This site on a phage tail assembly protein from Pseudomonadota poses a mixed chemical problem. Its helices display greasy methionines and leucines among charged side chains, while a neighboring proline-containing loop offers both nonpolar surface and exposed backbone. A binder, here a nanobody, has to cover the nonpolar parts without leaving polar groups buried and unpaired. All structures are predictions, and each verdict on whether binding rises, falls or holds comes from computation rather than measurement.

Target sequence: MENTTNQADDAAGLTEEEAARVEYTDDAVAVTLLEPLTFKASKLDDERTIERLVLPKKIKGKHLQAMDKAAGEMGKTLALLATLARIPVAAAGELDARDIDVAMKAVTPFLPKLPATGRY

Starting nanobody: QVQLQESGGGLVQAGGSLRLSCAASGNLDIFLAMGWYRQAPGKEREFVAGIRLLIPDYADSVKGRFTISRDNAKNTVYLQMNSLKPEDTAVYYCAALDRSNLNLYWGQGTQVTVSS

Computed backbone of the complex, before any changes:
């Protein structure tokens, strides 16, 4: 069985459909969720429903530090997404797995990366 | 102190496959990124593949042929190399980026030789 050539450009790893849900602005990456997220910020707050995650392009040390207290790759991923999107970690845990995948693909270009050459 | 040790290199015929391993002394959770570089004689060390959290990235020259993966239970990162070409001949180095200080750690390298 031979696969046909993909027409979608997955530069950042996004399919064409996934990329249509991602919007880049000067300061942020906005990801439209397949599954809206409903949560309370605290016990006393009303429920909020969000249909988008808004993630800053300028990722700071405090965002990386949020991962220190979480265990495992998924735990650290959710901790990072929660702090970037300014939602509780428990709320990030309720995200649809497909939305986690797209959000990470969209924001990963703005994280520290391995250098192109061994200059570091 | 973190140490990275590569293994799995060797001599292979063109079109063949090899799997490189990089074992870390300690928990991989301290690394934001891990990956592989290669250096052929007379050339600069170049990026081959990396993985940040759950997201892999590949140099254009290896896309579709190489796959990076991570096994946290074994504190090991793998590079599966398929459809090898003579141009892939190089010393392959494991690298890791520490999340807290952004320092790079390097392995000692493993030789991959692809004969025609």
């Amino acid at each position: 069985m031979e696969n046909t050539t993909n027409q979608a450009d997955d530069a950042a790893g996004l399919t064409e459909e996934e990329a249509a849900r991602v919007e880049y602005t000067d300061d942020a990456v906005a990801v439209t969720l397949l599954e809206p997220l409903t949560f309370k910020a605290s016990k006393l707050d009303d429920e909020r429903t969000i249909e988008r995650l808004v993630l800053p392009k300028k990722i700071k040390g405090k965002h990386l530090q949020a991962m220190d207290k979480a265990a495992g790759e998924m735990g650290k991923t959710l901790a990072l997404l929660a702090t970037l999107a300014r939602i509780p970690v428990a709320a990030a845990g309720e995200l649809d797995a497909r939305d986690i995948d797209v959000a990470m693909k969209a924001v990963t270009p703005f994280l520290p990366k391995l250098p192109a050459t061994g200059r570091y | 102190q973190v140490q990275l040790q590569e293994s799995g290199g060797g001599l292979v015929q063109a079109g063949g496959s090899l799997r490189l391993s990089c074992a870390a002394s300690g928990n991989l959770d301290i690394f934001l990124a891990m990956g592989w570089y290669r250096q052929a004689p007379g050339k600069e060390r170049e990026f081959v593949a990396g993985i940040r959290l759950l997201i892999p990235d590949y140099a254009d020259s290896v896309k579709g042929r190489f796959t990076i993966s991570r096994d946290n239970a074994k504190n090991t990162v793998y590079l599966q190399m398929n459809s090898l070409k003579p141009e892939d001949t190089a010393v392959y180095y494991c690298a890791a980026l520490d999340r807290s200080n952004l320092n790079l750690y390097w392995g000692q390298g493993t030789q991959v030789t692809v004969s025609s």

Residues are numbered sequentially along each chain, not by an antibody scheme. In the starting model, the nanobody's CDR2 lies against the target's Met67, Glu73, Met104 and Thr108, and its CDR3 reaches Leu64 and Asp68. The target loop from Pro112 to Gly118 runs across CDR1, CDR3 and the framework. Each mutant is made from the best design so far, initially this one, and compared with it.

The first mutant combines L32F, G50N, L53F and R99L, and computed binding goes down. In CDR1, Phe32 loses the hold that leucine had on target Pro112. In CDR2, Asn50 settles against target Leu114, and Phe53 leaves Met67 for Met104, Thr108 and Leu111. In CDR3, Leu99 cannot reproduce arginine's salt bridge to target Asp68, and the bridge from framework Arg70 to target Glu73 also disappears. The new packing apparently does not repay these losses.

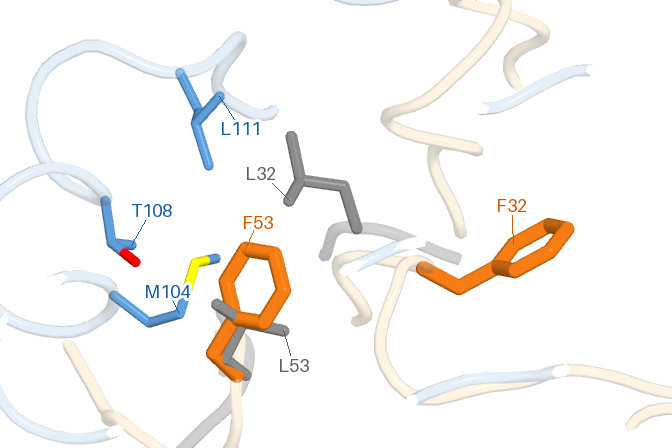
L53F and L32F near target Met104, Thr108 and Leu111, with the old binder laid onto the new pose, old side chains gray, new ones orange and target residues blue. Each close-up shows one of several predicted models, with close polar atoms joined by dashes; only those that persist from model to model count as bonds in the text.

With D29R and R52K, computed binding drops sharply. Asp29 in CDR1 rested against target Lys76; arginine brings a like charge to that spot and finds no stable partner. In CDR2, Arg52 hydrogen-bonded to the backbone of target Thr108, Leu111 and Pro112, and lysine keeps all but the Leu111 bond. This pair alone cannot show which change costs more.

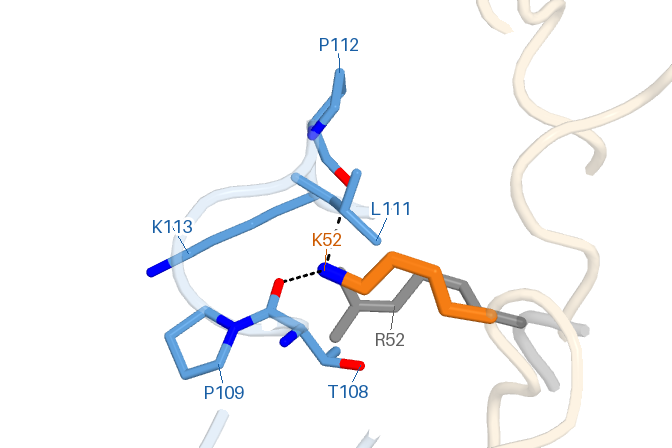
R52K beside target Thr108, Leu111, Pro112 and Lys113.

Pairing R52K with I55V leaves computed binding about level, so the starting design stays. Lys52 behaves as before, while the smaller Val55 in CDR2 still covers target Met104 and Thr108 and adds Lys105. Unless valine is compensating, lysine is tolerable at 52, which points to D29R as the likelier cause of the previous drop.

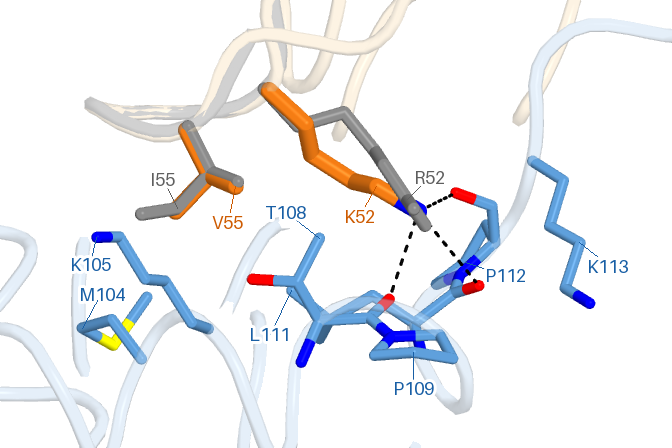
R52K and I55V with target Met104, Lys105, Thr108, Leu111 and Pro112.

L32I, G50F, R99A and L104V together send computed binding far down. The nanobody's Ile32 moves from target Pro112 to Met67. Its Ala99 only grazes target Leu64, giving up arginine's packing and salt bridge. Phe50 and the CDR3 residue Val104 both gather at target Leu114, while framework Phe47 loses its packing on Leu114 and Ala116. Crowding there and the emptied space at 99 are both plausible costs.

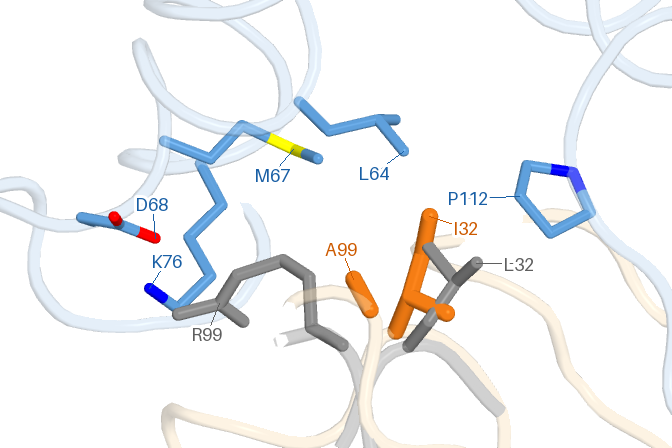
R99A and L32I near target Leu64, Met67, Asp68, Lys76 and Pro112.

Computed binding also falls steeply for L32S with L104E. The nanobody's Ser32 hardly reaches target Pro112, and its Glu104 sets a charged side chain against Pro115, where leucine lay. Phe47 and Arg52 of the nanobody lose hydrogen bonds to the backbone of target Ala116 and Pro112, respectively. Proline rings offer nonpolar surface, so these polar replacements may loosen the grip on the loop.

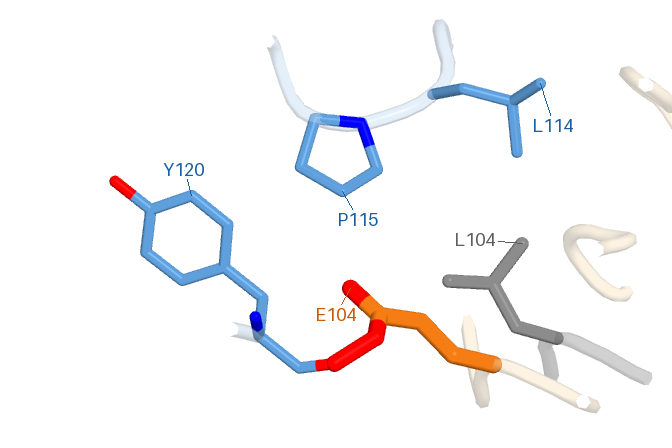
L104E with target Leu114, Pro115 and Tyr120.

The mutant carrying L32N, R52Y, I55L and L97F shows a large fall in computed binding. The pose shifts: Asn32 and the CDR3 residue Phe97 no longer hold target Pro112, Tyr52 exchanges arginine's backbone hydrogen bonds for packing on Leu111, and Leu55 loses Met104. The salt bridge to target Glu73 breaks too. With so much rearranged, no single substitution can be blamed.

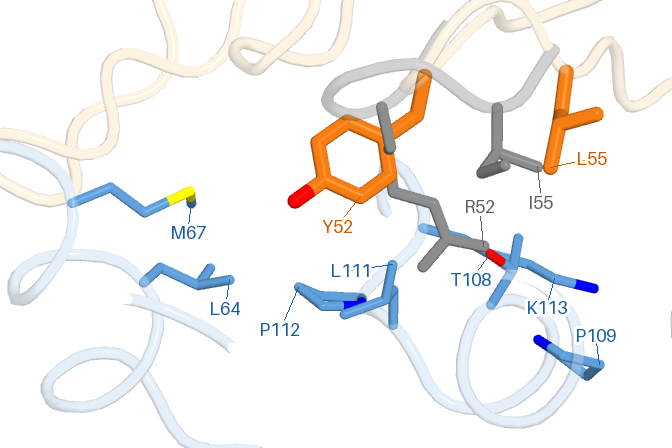
R52Y and I55L near target Thr108, Leu111, Pro112 and Lys113.

L53F returns alongside R99P, and computed binding goes down. This time the nanobody's Phe53 keeps target Met67 and adds Leu80, Met104 and Leu111, a seemingly good hydrophobic fit. Pro99, however, abandons target Leu64, Met67 and Asp68 and restricts the CDR3 backbone. Both Phe53 mutants also remove Arg99, so the phenylalanine may not be at fault.

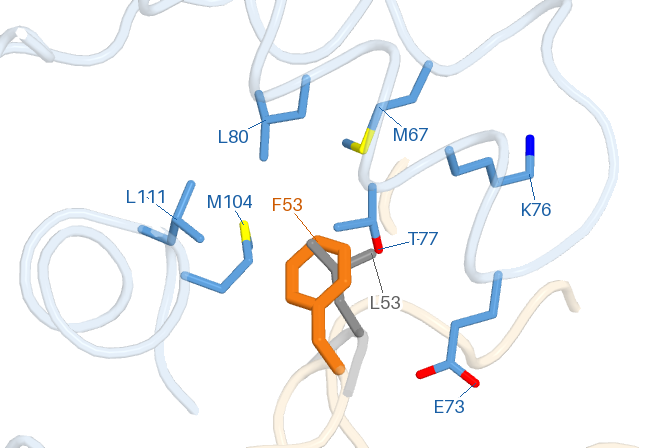
L53F among target Met67, Leu80, Met104 and Leu111.

Computed binding is essentially unchanged by L54I, L97G, R99F and L104D, and the starting design remains the reference. In a shifted pose, the nanobody's Gly97 and Asp104 let go of the target loop. Meanwhile Ile54 in CDR2 extends from target Glu73 to Thr77 and Met104, and Phe99 covers Leu64, Met67 and Leu111. Better packing on the helices may offset the losses, which suggests that an aromatic ring at 99 can stand in for arginine and its salt bridge.

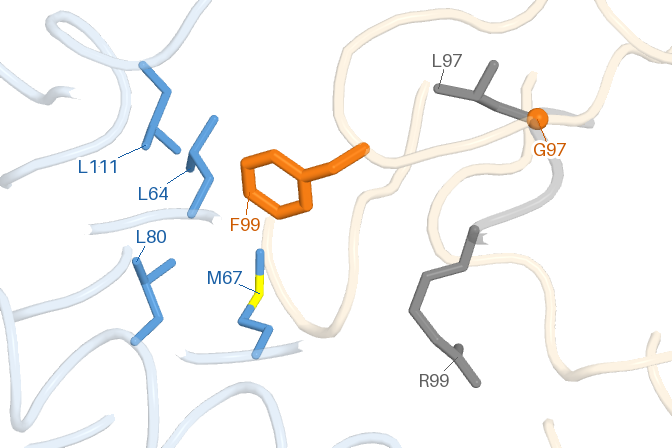
R99F and L97G with target Leu64, Met67, Leu80 and Leu111, the old binder laid onto the new pose.

Next come L54I, I55V, D57N and R99Y, and computed binding goes up. The nanobody's Tyr99 keeps arginine's packing on target Leu64 and Met67, adds Lys76, and hydrogen-bonds to both Asp68 and Lys76. Tyrosine suits this mixed patch, since its ring covers nonpolar surface and its hydroxyl can both donate and accept. Ile54 spreads over target Glu73, Met74, Thr77 and Met104, Val55 adds Lys105, and the formerly idle position 57 in CDR2 now bonds to the backbone of target Ala8. Framework Phe47 loses its contacts with the loop. The credit belongs to the set, and all four substitutions carry forward in the best design so far.

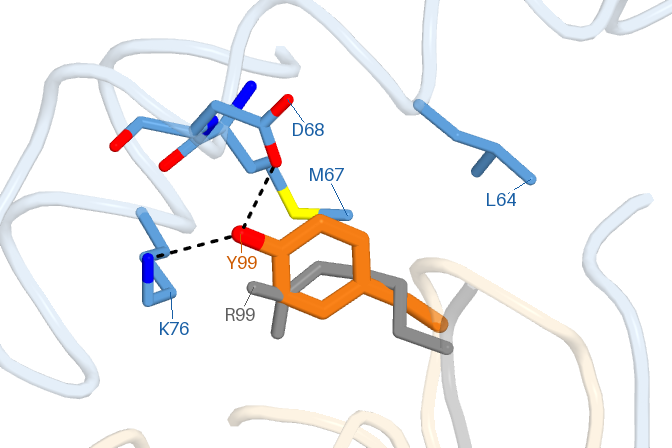
R99Y with target Leu64, Met67, Asp68 and Lys76.

Adding I54Y and L97V drives computed binding far down. No reliable pose emerges, so there are no new contacts to interpret. Tyrosine may be too bulky for the space that Ile54 filled between the target helices, or valine too short to reach target Pro112 and Lys113 as Leu97 did.

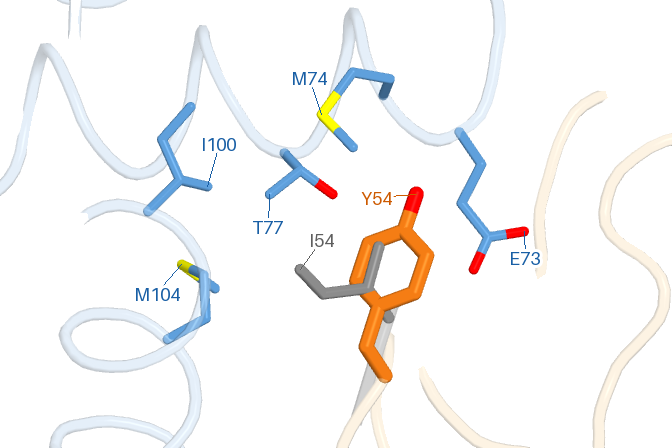
I54Y near target Glu73, Met74, Thr77, Ile100 and Met104.

P56K with S100R raises computed binding, and both are kept in the best design so far. Neither position had a lasting contact before, and now Lys56 in CDR2 only brushes target Ala12, as Arg100 in CDR3 does Asp68. These contacts do not explain the gain. The effect may be indirect, since the nanobody's Asp29 now sits against target Ala71 and Lys76 and hydrogen-bonds to the backbone of Gly72.

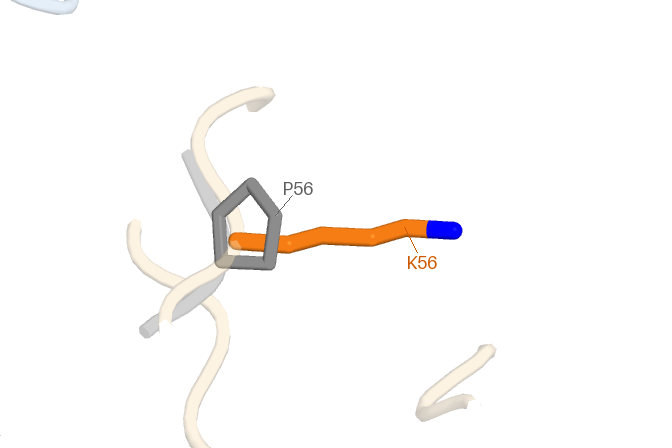
P56K, with no target residue close enough to be drawn.

Under D29Y, A95G, Y99N and L102G, computed binding plunges. The nanobody's Tyr29 loses aspartate's contacts around target Gly72, and its Asn99 retains none of tyrosine's packing or hydrogen bonds. In CDR3, Gly102 has no side chain to lay on target Pro112, while Gly95 skims Leu114 much as alanine did. Several anchors vanish at once, so their costs cannot be separated.

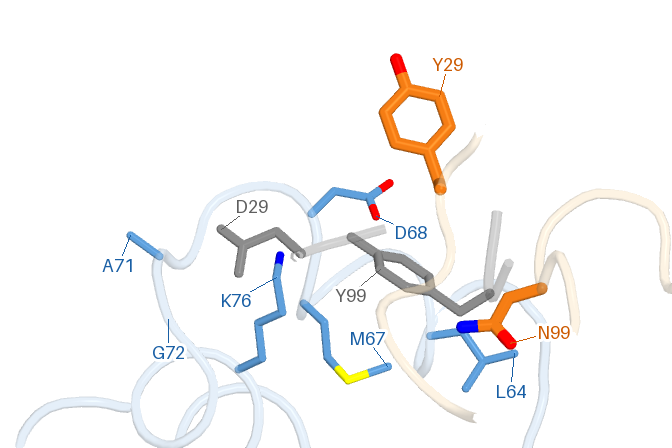
Y99N and D29Y with target Leu64, Met67, Asp68, Ala71, Gly72 and Lys76.

L53E and V55A lower computed binding by a wide margin. The nanobody's Leu53 covered target Met67 and Met104, and its Val55 covered Met104, Lys105 and Thr108; in a shifted pose, each replacement merely grazes Thr108. Burying a carboxylate between methionines is costly, and alanine probably fills too little space. Framework Phe47 regains its loop contacts without rescuing the mutant.

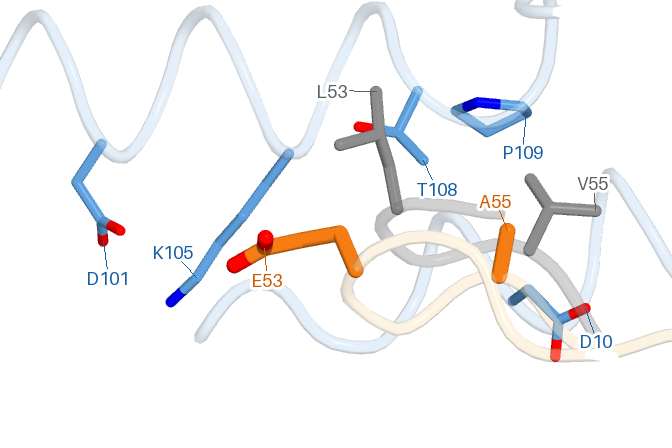
L53E and V55A near target Asp101, Lys105, Thr108 and Pro109, the old binder laid onto the new pose.

For D29P plus L102S, computed binding goes down heavily. The nanobody's Pro29 cannot keep the hydrogen bond to target Gly72, and its Ser102 releases Pro112. The unchanged Tyr99 also loses hydrogen bonds to target Lys76 and the Asp68 backbone, suggesting that these anchors support one another.

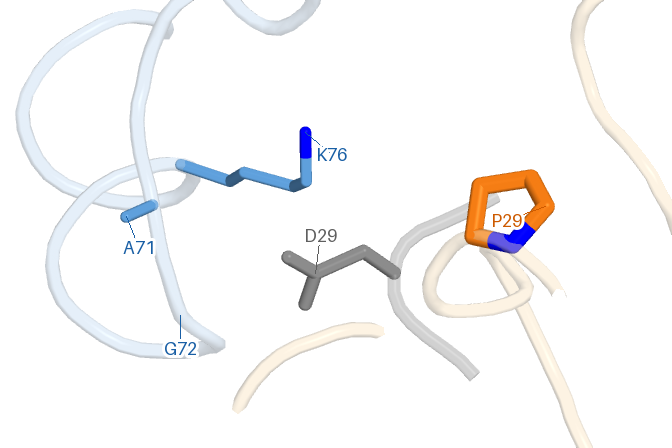
D29P beside target Ala71, Gly72 and Lys76.

A steep decline in computed binding follows G35R, L53M, L97M and Y99S. The model finds no trustworthy pose, leaving the cause uncertain. Arginine in CDR1 may not fit where glycine lay close to target Leu114, and serine lacks the ring with which Tyr99 covered Leu64 and Met67. Nothing separate can be learned about the methionines.

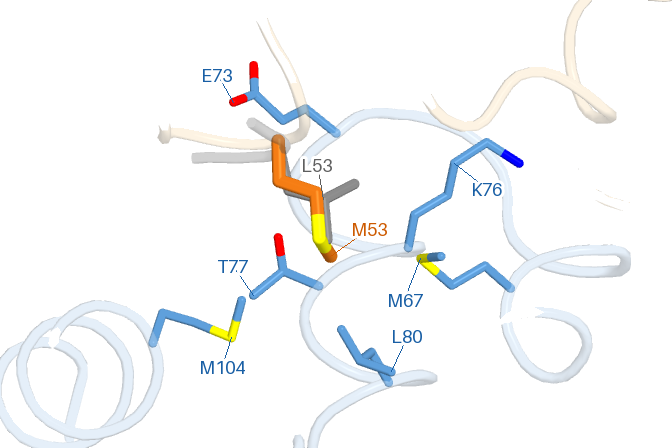
L53M near target Met67, Lys76, Leu80 and Met104.

D29I with K56M takes computed binding well below the best design so far. The nanobody's Met56 brushes target Ala12 just as lysine did, but its Ile29 loses all of aspartate's contacts, and Tyr99 slips off target Lys76. Position 29 is the likelier culprit, although the lost charge at 56 could contribute.

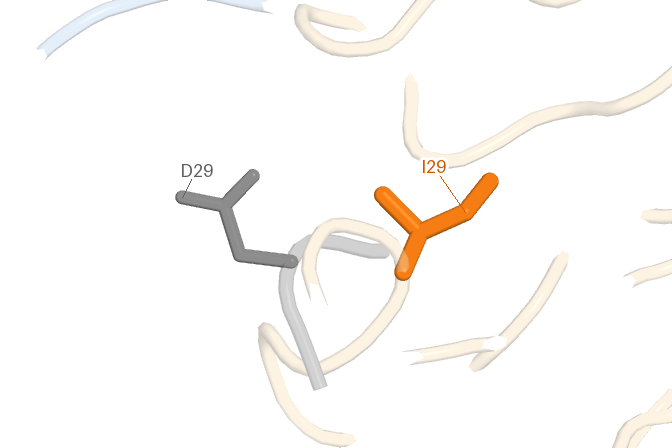
D29I, with the old binder laid onto the new pose and no target residue close enough to be drawn.

When D29T is combined with I54G, computed binding goes far down. The nanobody's Thr29 touches target Glu73 and Lys76 but lacks both the negative charge and the bond to Gly72. Gly54 gives up the packing on target Met74, Thr77 and Met104, and neighboring Leu53 loses Met67. Either change could account for the fall.

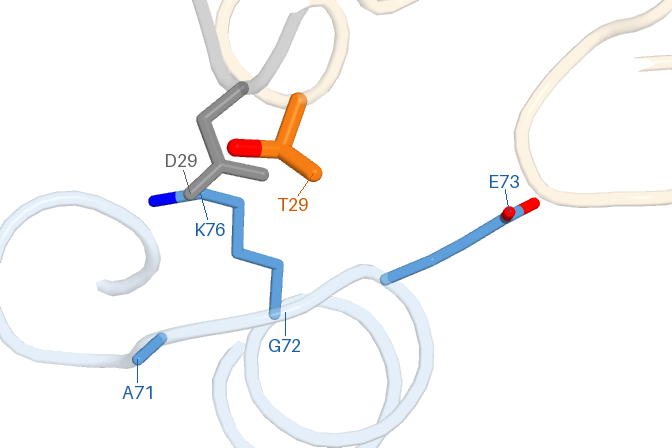
D29T with target Ala71, Gly72, Glu73 and Lys76.

With R52V and L104T, computed binding goes up, and both substitutions are kept. The nanobody's Val52 surrenders all of arginine's backbone hydrogen bonds and simply rests on target Thr108. Its Thr104 leaves target Pro115 and only skims Leu114. Elsewhere, Leu53 gains target Lys76 and Leu97 gains Leu114, while Val55 loses Thr108. The direct contacts do not explain the improvement; perhaps smaller side chains let their neighbors settle, or arginine's bonds scarcely repaid the cost of burying its charge.

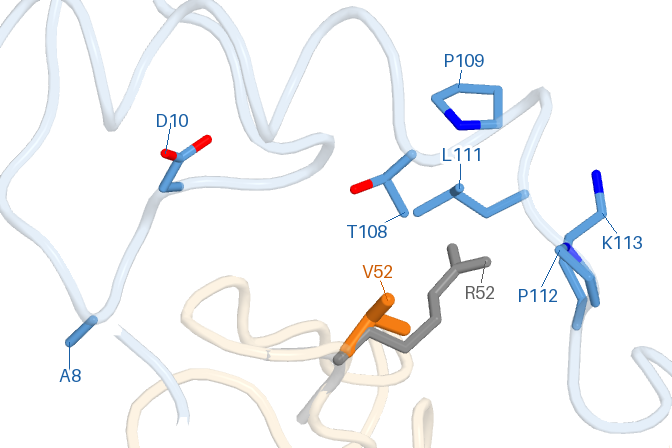
R52V near target Thr108, Pro109, Leu111, Pro112 and Lys113.

This mutant is the best overall, with a confidently modelled interface and computed binding far above the start. It carries R52V, L54I, I55V, P56K, D57N, R99Y, S100R and L104T.

Final nanobody: QVQLQESGGGLVQAGGSLRLSCAASGNLDIFLAMGWYRQAPGKEREFVAGIVLIVKNYADSVKGRFTISRDNAKNTVYLQMNSLKPEDTAVYYCAALDYRNLNTYWGQGTQVTVSS

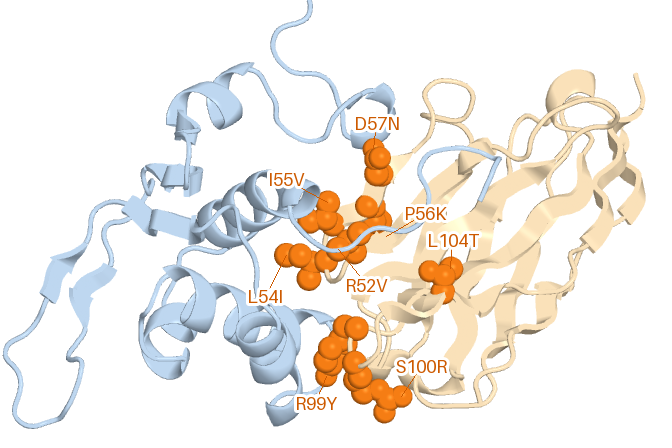
The whole final complex, with the target pale blue, the binder pale orange and side chains that differ from the start as orange spheres.

For this target, the predictions favor medium-sized aliphatic side chains in CDR2, with Leu53, Ile54 and Val55 covering the helical surface around target Met67, Met74, Thr77 and Met104. At binder position 99 they favor tyrosine, which packs on target Leu64 and Met67 while bonding to Asp68 and Lys76. Aspartate is preferred at binder position 29, beside target Gly72 and Lys76: every mutant replacing it falls sharply in computed binding, though each carries other changes too. In the final model, the nanobody's Leu32, Leu97 and Leu102 cover target Pro112, while framework Tyr37 holds Pro115 and Arg70 pairs with Glu73. Binder positions 52 and 104 accept valine and threonine together, and Lys56 and Arg100 are favored as a pair for unclear reasons.

The predictions argue against charge at binder position 53, glycine or tyrosine at 54, alanine at 55, small or aliphatic residues at 99, and replacing the leucines at 32 and 102. Since substitutions were always tested in groups, these preferences are inferences about combinations rather than verdicts on single residues.